Edits to a minibinder against a Paenibacillus DMP19-domain protein

The target was the DNA mimic protein DMP19 C-terminal domain-containing protein from Paenibacillus.

Target sequence: MGRLILRSVMNIKDLINKLLPVDRLSMMSGEEIVEHIALHIYKDHFSDRREHFEQLPEVLRDIILVIDLDTELNMNGITGYLENSSGCYFEETMETLERIQFREDLNIMKKIKTVLMTNGISLQKLRGNRSSLTEYQISNFLETHGRTISDVMDLIETEAEQLYLYHEENNIFEYLFKYVEANKDKLILTSKTLKDGK

Starting binder sequence: MKKYDPDSIMSLKRIIFYLKFGKDKDPETAKSKQNFARRASGMSAEDKEELLEKFREILEKDPVMNALSPEEKKEIIEILKEILAEN

The predicted pose of the binder on its target:
């Protein structure tokens, strides 16, 4: 059955309603807000967050990108992260890491970007190759992209071996929680505006 | 990139909900389950069991998991056992 089942894409108001308990945000900590979003993304289908991403409040986008980075790296590794829809936001994810002041792994991600650029590898092409698979075709990376791209990605995996989000003193989620707490009023205001249709 | 590291409680909670509510027919979801198993394959049997125990502890003790029935929690554990048993 795969992804051929068509469904209605929810509008931005419905998406905000699903992701954020806007009326309760002032009573929630940054950690509680992030956890709520993380749970609801996986309950109510991921693609809707992509359809409206550019319209979402900046703080909400930051939360989504950190959640995606963490989940994709743990499930898929760096090459899967770049290959999947998350890879569309590689540049914005690096901006988010800088914005939340989580810089430990940002330099490693910059090196990965350099390897891609130096070898002429387009993330858009990676995702294009991926999306041309049929719904029942599950393929390894070499079969999907060919030898040349696979060799560059092996190099990228080597560069990415030092990526680690959960150092005791530099846990990415501790940085995100502090950032969300500090920007909670902005998140409330901009999310209420979008929920109300303004 | 480092192998999967089981110390992140937040990541473990998201994996639980991803496995419970992710759609198996989504190509990205199906590939992600495969990739998770592959990345775990470098772990010793002891490390895999320790990881599974961390998932059990979260399911049992974390208040967010009260949204899941006991039957749903057992289902998730069986899925995790299946994924971690692949080499």
């Amino acid at each position: 059955m795969g992804r051929l089942i068509l469904r209605s894409v929810m509008n931005i108001k419905d998406l905000i309603n699903k992701l954020l308990p806007v009326d309760r945000l002032s009573m929630m900590s940054g950690e509680e807000i992030v956890e709520h979003i993380a749970l609801h993304i996986y309950k109510d289908h991921f693609s809707d967050r992509r359809e409206h991403f550019e319209q979402l409040p900046e703080v909400l986008r930051d939360i989504i990108l950190v959640i995606d980075l963490d989940t994709e790296l743990n499930m898929n590794g760096i090459t899967g992260y770049l290959e999947n829809s998350s890879g569309c936001y590689f540049e914005e994810t690096m901006e988010t890491l800088e914005r939340i002041q989580f810089r430990e792994d940002l330099n490693i991600m910059k090196k990965i970007k350099t390897v891609l650029m130096t070898n002429g590898i387009s993330l858009q092409k990676l995702r294009g190759n991926r999306s041309s698979l049929t719904e029942y075709q599950i393929s390894n990376f070499l079969e999907t992209h060919g030898r040349t791209i696979s060799d560059v990605m092996d190099l990228i995996e080597t560069e990415a071996e030092q990526l680690y989000l959960y150092h005791e003193e530099n846990n990415i989620f501790e940085y995100l929680f502090k950032y969300v707490e500090a920007n909670k009023d902005k998140l409330i205001l901009t999310s209420k505006t979008l929920k109300d249709g303004k | 990139m480092k192998k999967y590291d089981p110390d992140s409680i937040m990541s473990l909670k998201r994996i639980i909900f991803y496995l419970k509510f992710g759609k198996d027919k989504d190509p990205e979801t199906a590939k992600s389950k495969q990739n998770f198993a592959r990345r775990a394959s470098g772990m010793s049997a002891e490390d895999k069991e320790e990881l599974l125990e961390k998932f059990r502890e979260i399911l049992e003790k974390d208040p967010v998991m009260n949204a899941l029935s006991p039957e749903e929690k057992k289902e998730i554990i069986e899925i995790l056992k299946e994924i971690l048993a692949e080499n």

Nothing was tested in the laboratory; all structures and effects on binding are model predictions.

Modeling suggested that, with tyrosine in place of Lys33, the binder lost affinity for the target. Lys33, in the binder's second helix, had made no steady target contact, and the variant could not be placed on the target with confidence. No lost contact explained this, although the bulky ring may have been hard to accommodate. The starting design remained the current lead.

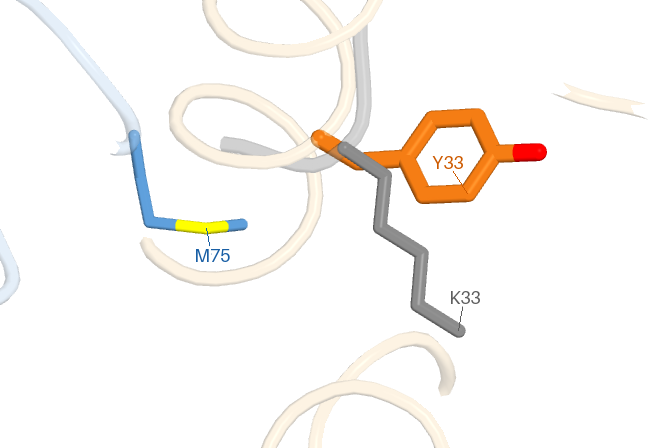
Tyrosine in place of binder Lys33, overlaid on the earlier pose near target Met75, with the old side chain gray, the new one orange and target residues blue. Dashes in these pictures mark polar contacts in a single prediction; a bond that most other predictions lack is treated as absent in the text.

Carrying alanine in place of Pro6 and asparagine in place of Ser8, the binder was predicted to bind better than the current lead. Both positions lay in the loop before the first helix. Neither residue at position 6 touched the target steadily, and Asn8 rested against target Tyr166 as the serine had. Binder Ile15 gained contact with target Asn74, perhaps reflecting a small adjustment of that helix. The comparison could not separate the two edits, and both were carried forward.

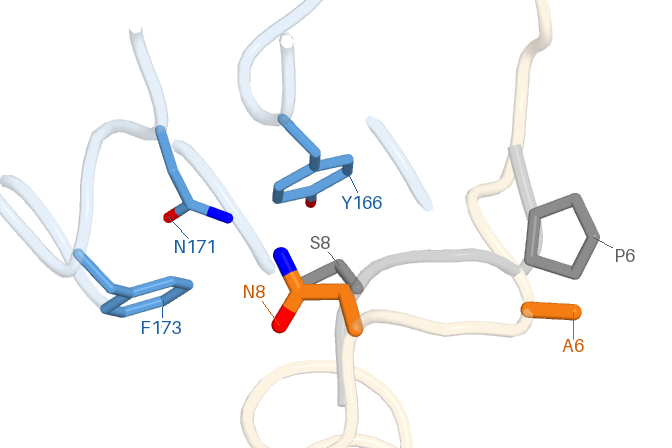
Alanine in place of binder Pro6 and asparagine in place of Ser8, with target Tyr166, Asn171 and Phe173.

Relative to the current lead, leucine in place of Arg39 seemed in the model to leave complex formation essentially unaffected. From the second helix, the arginine had hydrogen-bonded to the backbone of target Leu73 and Asn74 and lain against Asn76 and Gly77. Leucine kept the packing without the hydrogen bonds, while binder Lys31 lost contact with target Arg130. Those bonds therefore appeared dispensable when the replacement still fitted the surface. The edit was not kept.

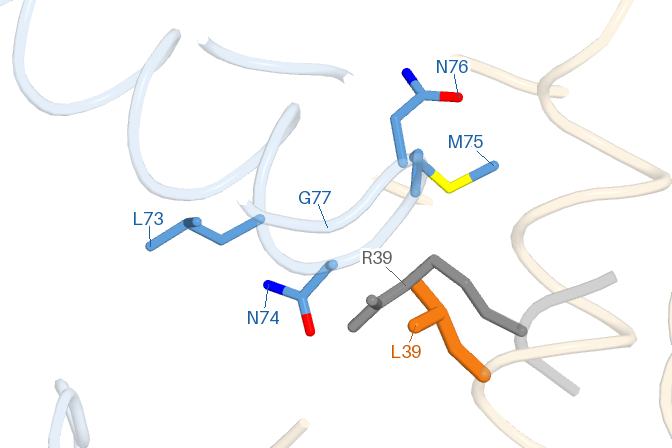
Leucine in place of binder Arg39, beside the target stretch from Leu73 to Gly77.

Isoleucine in place of Phe36 gave what was likely a poorer binder than the current lead, according to the model. Phe36, also in the second helix, had packed against target Met75 and shared a backbone-to-backbone hydrogen bond with it. The variant had no reliable pose. Methionine sits well against aromatic rings, and the smaller, beta-branched isoleucine may have matched it less closely. Phe36 was retained.

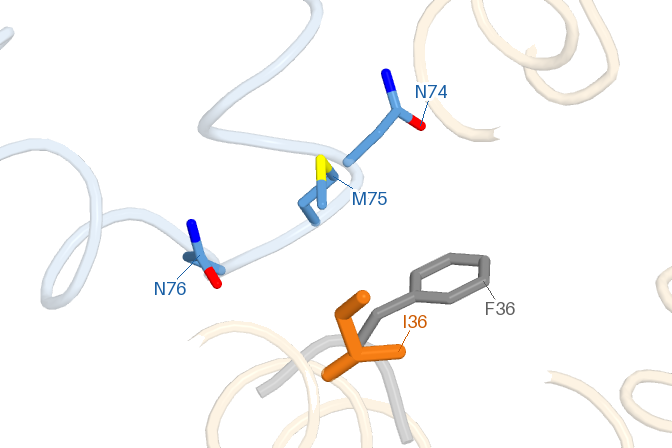
Isoleucine in place of binder Phe36, with target Asn74, Met75 and Asn76.

Modeling suggested that, upon introduction of lysine in place of Glu28 and alanine in place of Val64, the binder lost much of its affinity. Glu28, in the second helix, had lain against target Asn84 and Ser85 and hydrogen-bonded to both the backbone and side chain of Ser85. Val64, in the fourth helix, had touched target Leu39. Lysine might have relieved repulsion from nearby target Glu72, but its side chain cannot accept hydrogen bonds, and alanine offers less hydrophobic surface than valine. No dependable pose emerged, and the loss could not be assigned to either edit. Both were discarded.

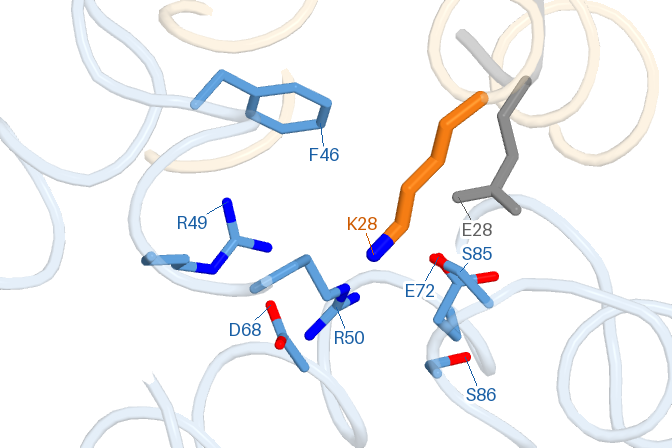
Lysine in place of binder Glu28, overlaid on the earlier pose, with target residues including Glu72, Ser85 and Ser86.

With methionine in place of Ser11, the binder was expected to bind far worse than the current lead. This serine in the first helix had hydrogen-bonded to target Asp70 and Tyr166. Methionine is longer and has no hydroxyl, so it probably both crowded a polar site and left those partners unsatisfied. The model could not settle on a pose, and Ser11 stayed.

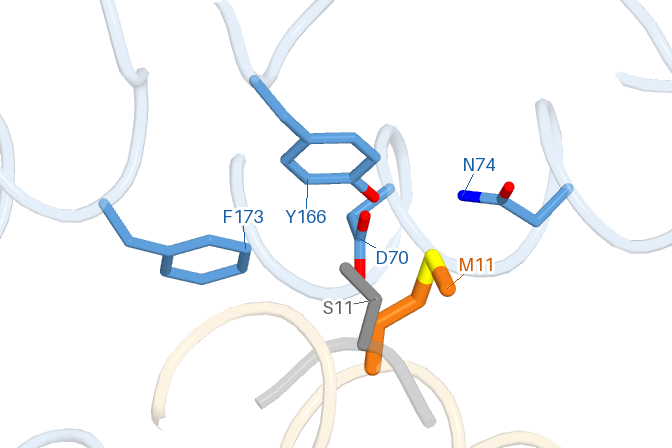
Methionine in place of binder Ser11, with target Asp70, Asn74, Tyr166 and Phe173.

Compared with the current lead, leucine in place of Gln34 was predicted to disfavor complex formation strongly. Gln34, in the second helix, had only grazed target Ile138. Leucine might seem a natural partner for isoleucine, yet the variant's placement was uncertain. So light a contact did not explain so large a loss, and the edit was dropped.

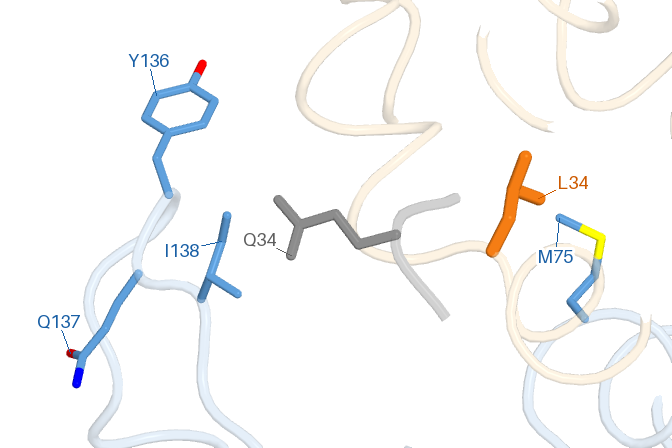
Leucine in place of binder Gln34, overlaid on the earlier pose, with target Met75, Tyr136, Gln137 and Ile138.

Histidine in place of Arg39 yielded a binder computed to be far poorer than the current lead. No trustworthy pose replaced the one in which arginine reached the backbone of target Leu73 and Asn74. Because leucine had been tolerated without those hydrogen bonds, their loss was an unlikely sole cause. The rigid, polar ring may instead have fitted against target Asn76 and Gly77 less well than either aliphatic chain. Arg39 was kept.

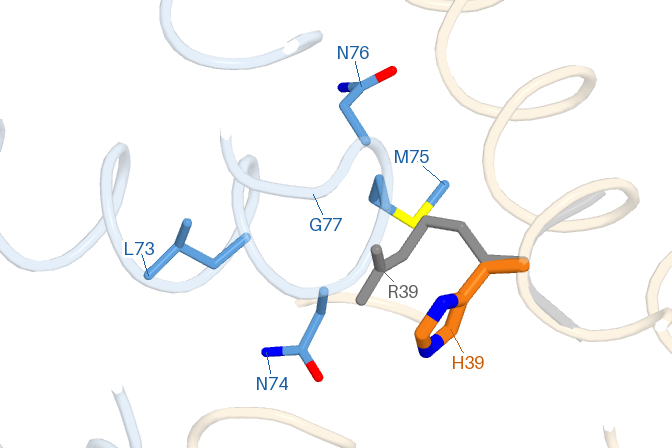
Histidine in place of binder Arg39, overlaid on the earlier pose beside target Leu73 to Gly77.

Modeling indicated that, given lysine in place of Phe17, the binder lost affinity sharply. Phe17 had extended from the first helix onto target Leu39, and the variant could not be docked with confidence. The edit exchanged a hydrophobic ring for a positive charge close to target Lys43, which plausibly cost packing and added repulsion. The current lead was unchanged.

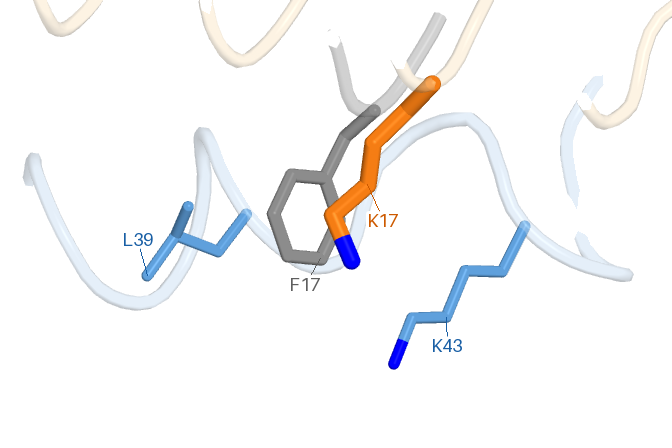
Lysine in place of binder Phe17, with target Leu39 and Lys43.

Carrying arginine in place of Lys31, the binder bound better than the current lead in the predictions. The lysine, in the second helix, had packed against target Arg130. Arginine preserved that contact and added a salt bridge to target Glu83, while binder Pro27 came to touch target Glu135. The longer reach of the guanidinium group may have outweighed its proximity to the like charge of Arg130. This variant became the current lead.

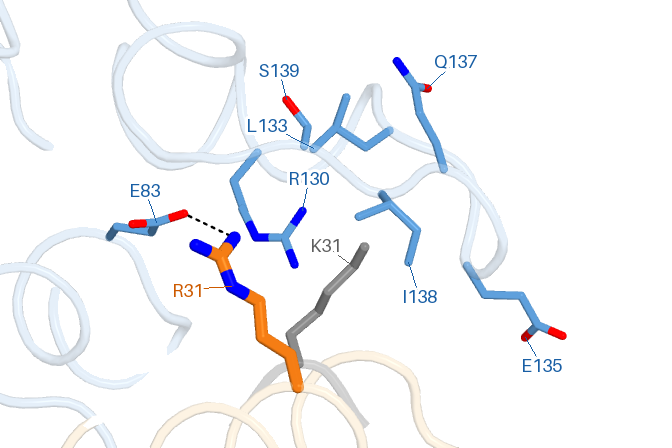
Arginine in place of binder Lys31, with target residues including Glu83, Arg130 and Glu135.

Relative to the current lead, proline in place of Ala6 appeared in the model to favor complex formation. This restored the starting residue, and neither side chain contacted the target steadily. Contacts thus offered no explanation, though proline may have stiffened the loop. The result also hinted that the earlier paired gain owed more to Asn8 than to Ala6, although the background now differed. Pro6 was carried forward with Asn8 and Arg31.

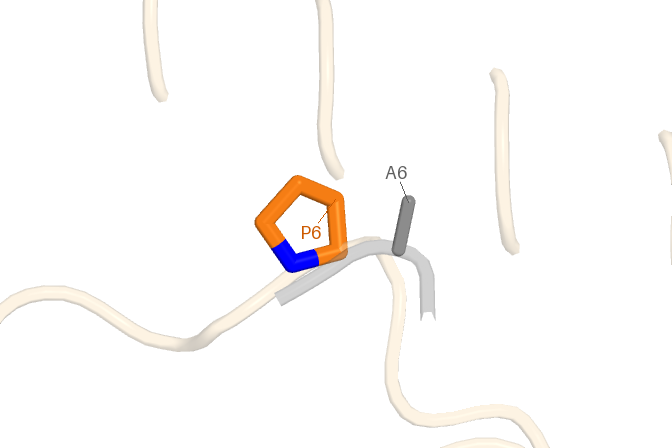
Proline in place of binder Ala6, with no target residue near enough to be drawn.

Asparagine in place of Met10 made for a much poorer predicted binder than the current lead. From the first helix, methionine had packed against target Glu35, Phe173 and Phe177, whereas asparagine merely brushed Glu35. The binder shifted, and although its Ile15 gained contact with target Met75, Tyr4 lost its hydrogen bond and packing with target Asn74 and Lys13 lost its salt bridge to Glu35. A short, polar side chain apparently could not anchor the helix on this aromatic patch. Met10 was retained.

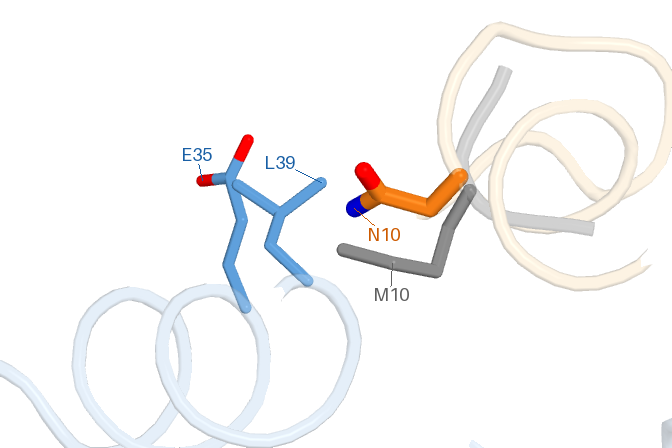
Asparagine in place of binder Met10, with the earlier binder overlaid on the new pose, near target Glu35 and Leu39.

Modeling suggested that, with histidine in place of Phe21, the binder's affinity fell steeply. Phe21, farther along the first helix, had rested on target Lys43. Histidine instead hydrogen-bonded to the backbone of target Tyr42 and touched Phe46, and the pose moved. Binder Phe17 picked up target Tyr42 and Lys43, and Ile15 picked up Met75, but Met10 left both target phenylalanines and Tyr4 lost its hydrogen bond to Asn74. The new contacts seemed poor compensation for that anchorage, and the edit was set aside.

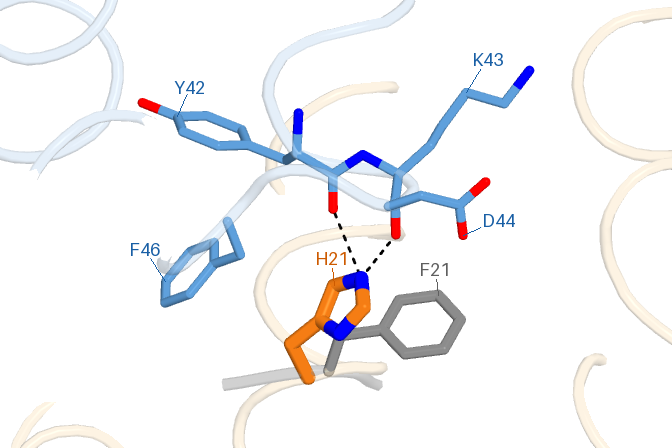
Histidine in place of binder Phe21, with the earlier binder overlaid on the new pose, near target Tyr42, Lys43, Asp44 and Phe46.

Bearing serine in place of Gln34, the binder was predicted to bind far worse than the current lead. The glutamine's faint contact with target Ile138 disappeared, which again was too little to account for the effect. Since both a hydrophobic and a small polar replacement had fared badly, glutamine may have supported the binder's own helix, which its length and polarity suit. Gln34 stayed.

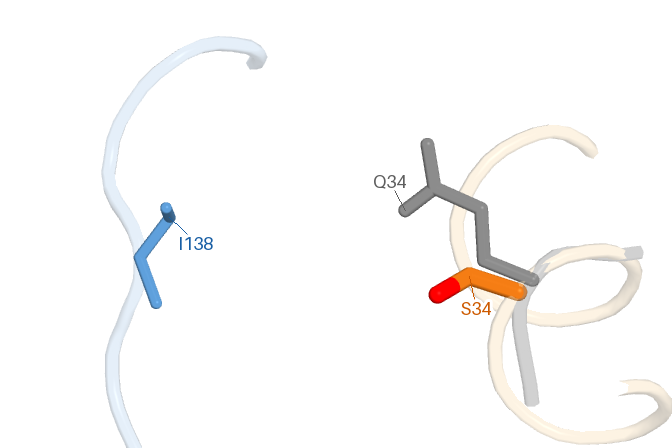
Serine in place of binder Gln34, with target Ile138.

Against the current lead, lysine in place of Arg14 was computed to favor complex formation. In the first helix, the arginine had packed against target Ala38, Tyr42 and Ile67 and hydrogen-bonded to Thr71. Lysine gave up Ala38 and Tyr42, kept Ile67 and the Thr71 bond, and packed along Asp70 and Thr71. It also formed a salt bridge to Asp70, which arginine had made in the starting design but not in the current lead. Binder Ser11 gained a hydrogen bond to target Asn74, and Ile15 gained contact with Met75, suggesting that the slimmer cation let the helix seat more closely. The edit was kept.

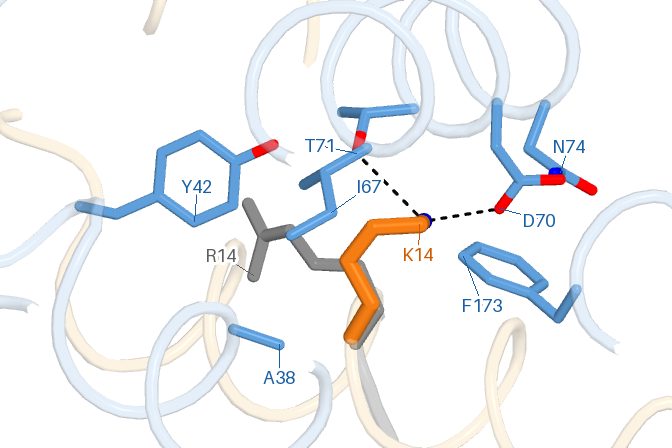
Lysine in place of binder Arg14, with target residues including Ala38, Tyr42, Ile67, Asp70 and Thr71.

This variant was the best overall, differing from the start by Asn8, Lys14 and Arg31. It was predicted to bind far better than the starting design, and its interface was modeled with confidence. In that model, binder Asn8 hydrogen-bonded to target Asn171, while Arg31 still lay against Arg130 but no longer showed the salt bridge to Glu83.

Final binder sequence: MKKYDPDNIMSLKKIIFYLKFGKDKDPETARSKQNFARRASGMSAEDKEELLEKFREILEKDPVMNALSPEEKKEIIEILKEILAEN

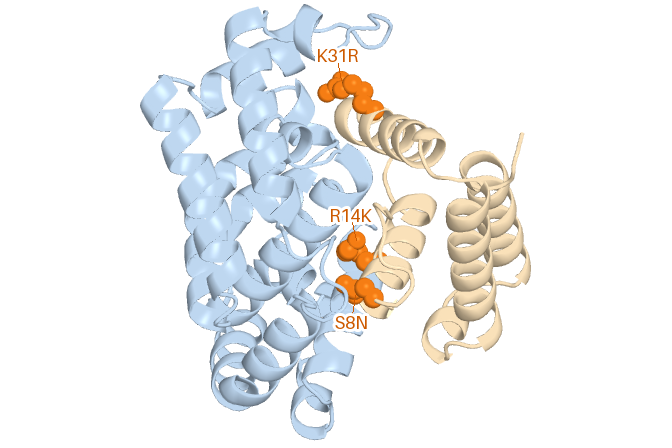
The whole final complex, with the target pale blue, the binder pale orange and side chains differing from the start as orange spheres.

Overall, the predictions favored a binder whose first two helices combined hydrophobic anchors with closely fitted polar groups. The anchors were Met10 against target Phe173 and Phe177, Phe17 against Leu39, Phe21 against Tyr42 and Lys43, and Phe36 against Met75. Around target Asp70, Thr71 and Asn74, the model preferred a small hydroxyl at binder position 11 and lysine over arginine at 14. It also favored arginine at 31, glutamine at 34 and proline at 6, the last two without a clear interface explanation. Asn8 and the contacts of Glu28 with target Ser85 belonged to the best design but were never tested alone. Position 39 accepted arginine or leucine, but not histidine. The predictions argued against polar or charged residues at positions 10, 17 and 21, isoleucine at 36, added bulk at 11 and tyrosine at 33, and against assuming that a residue with little target contact was free to change.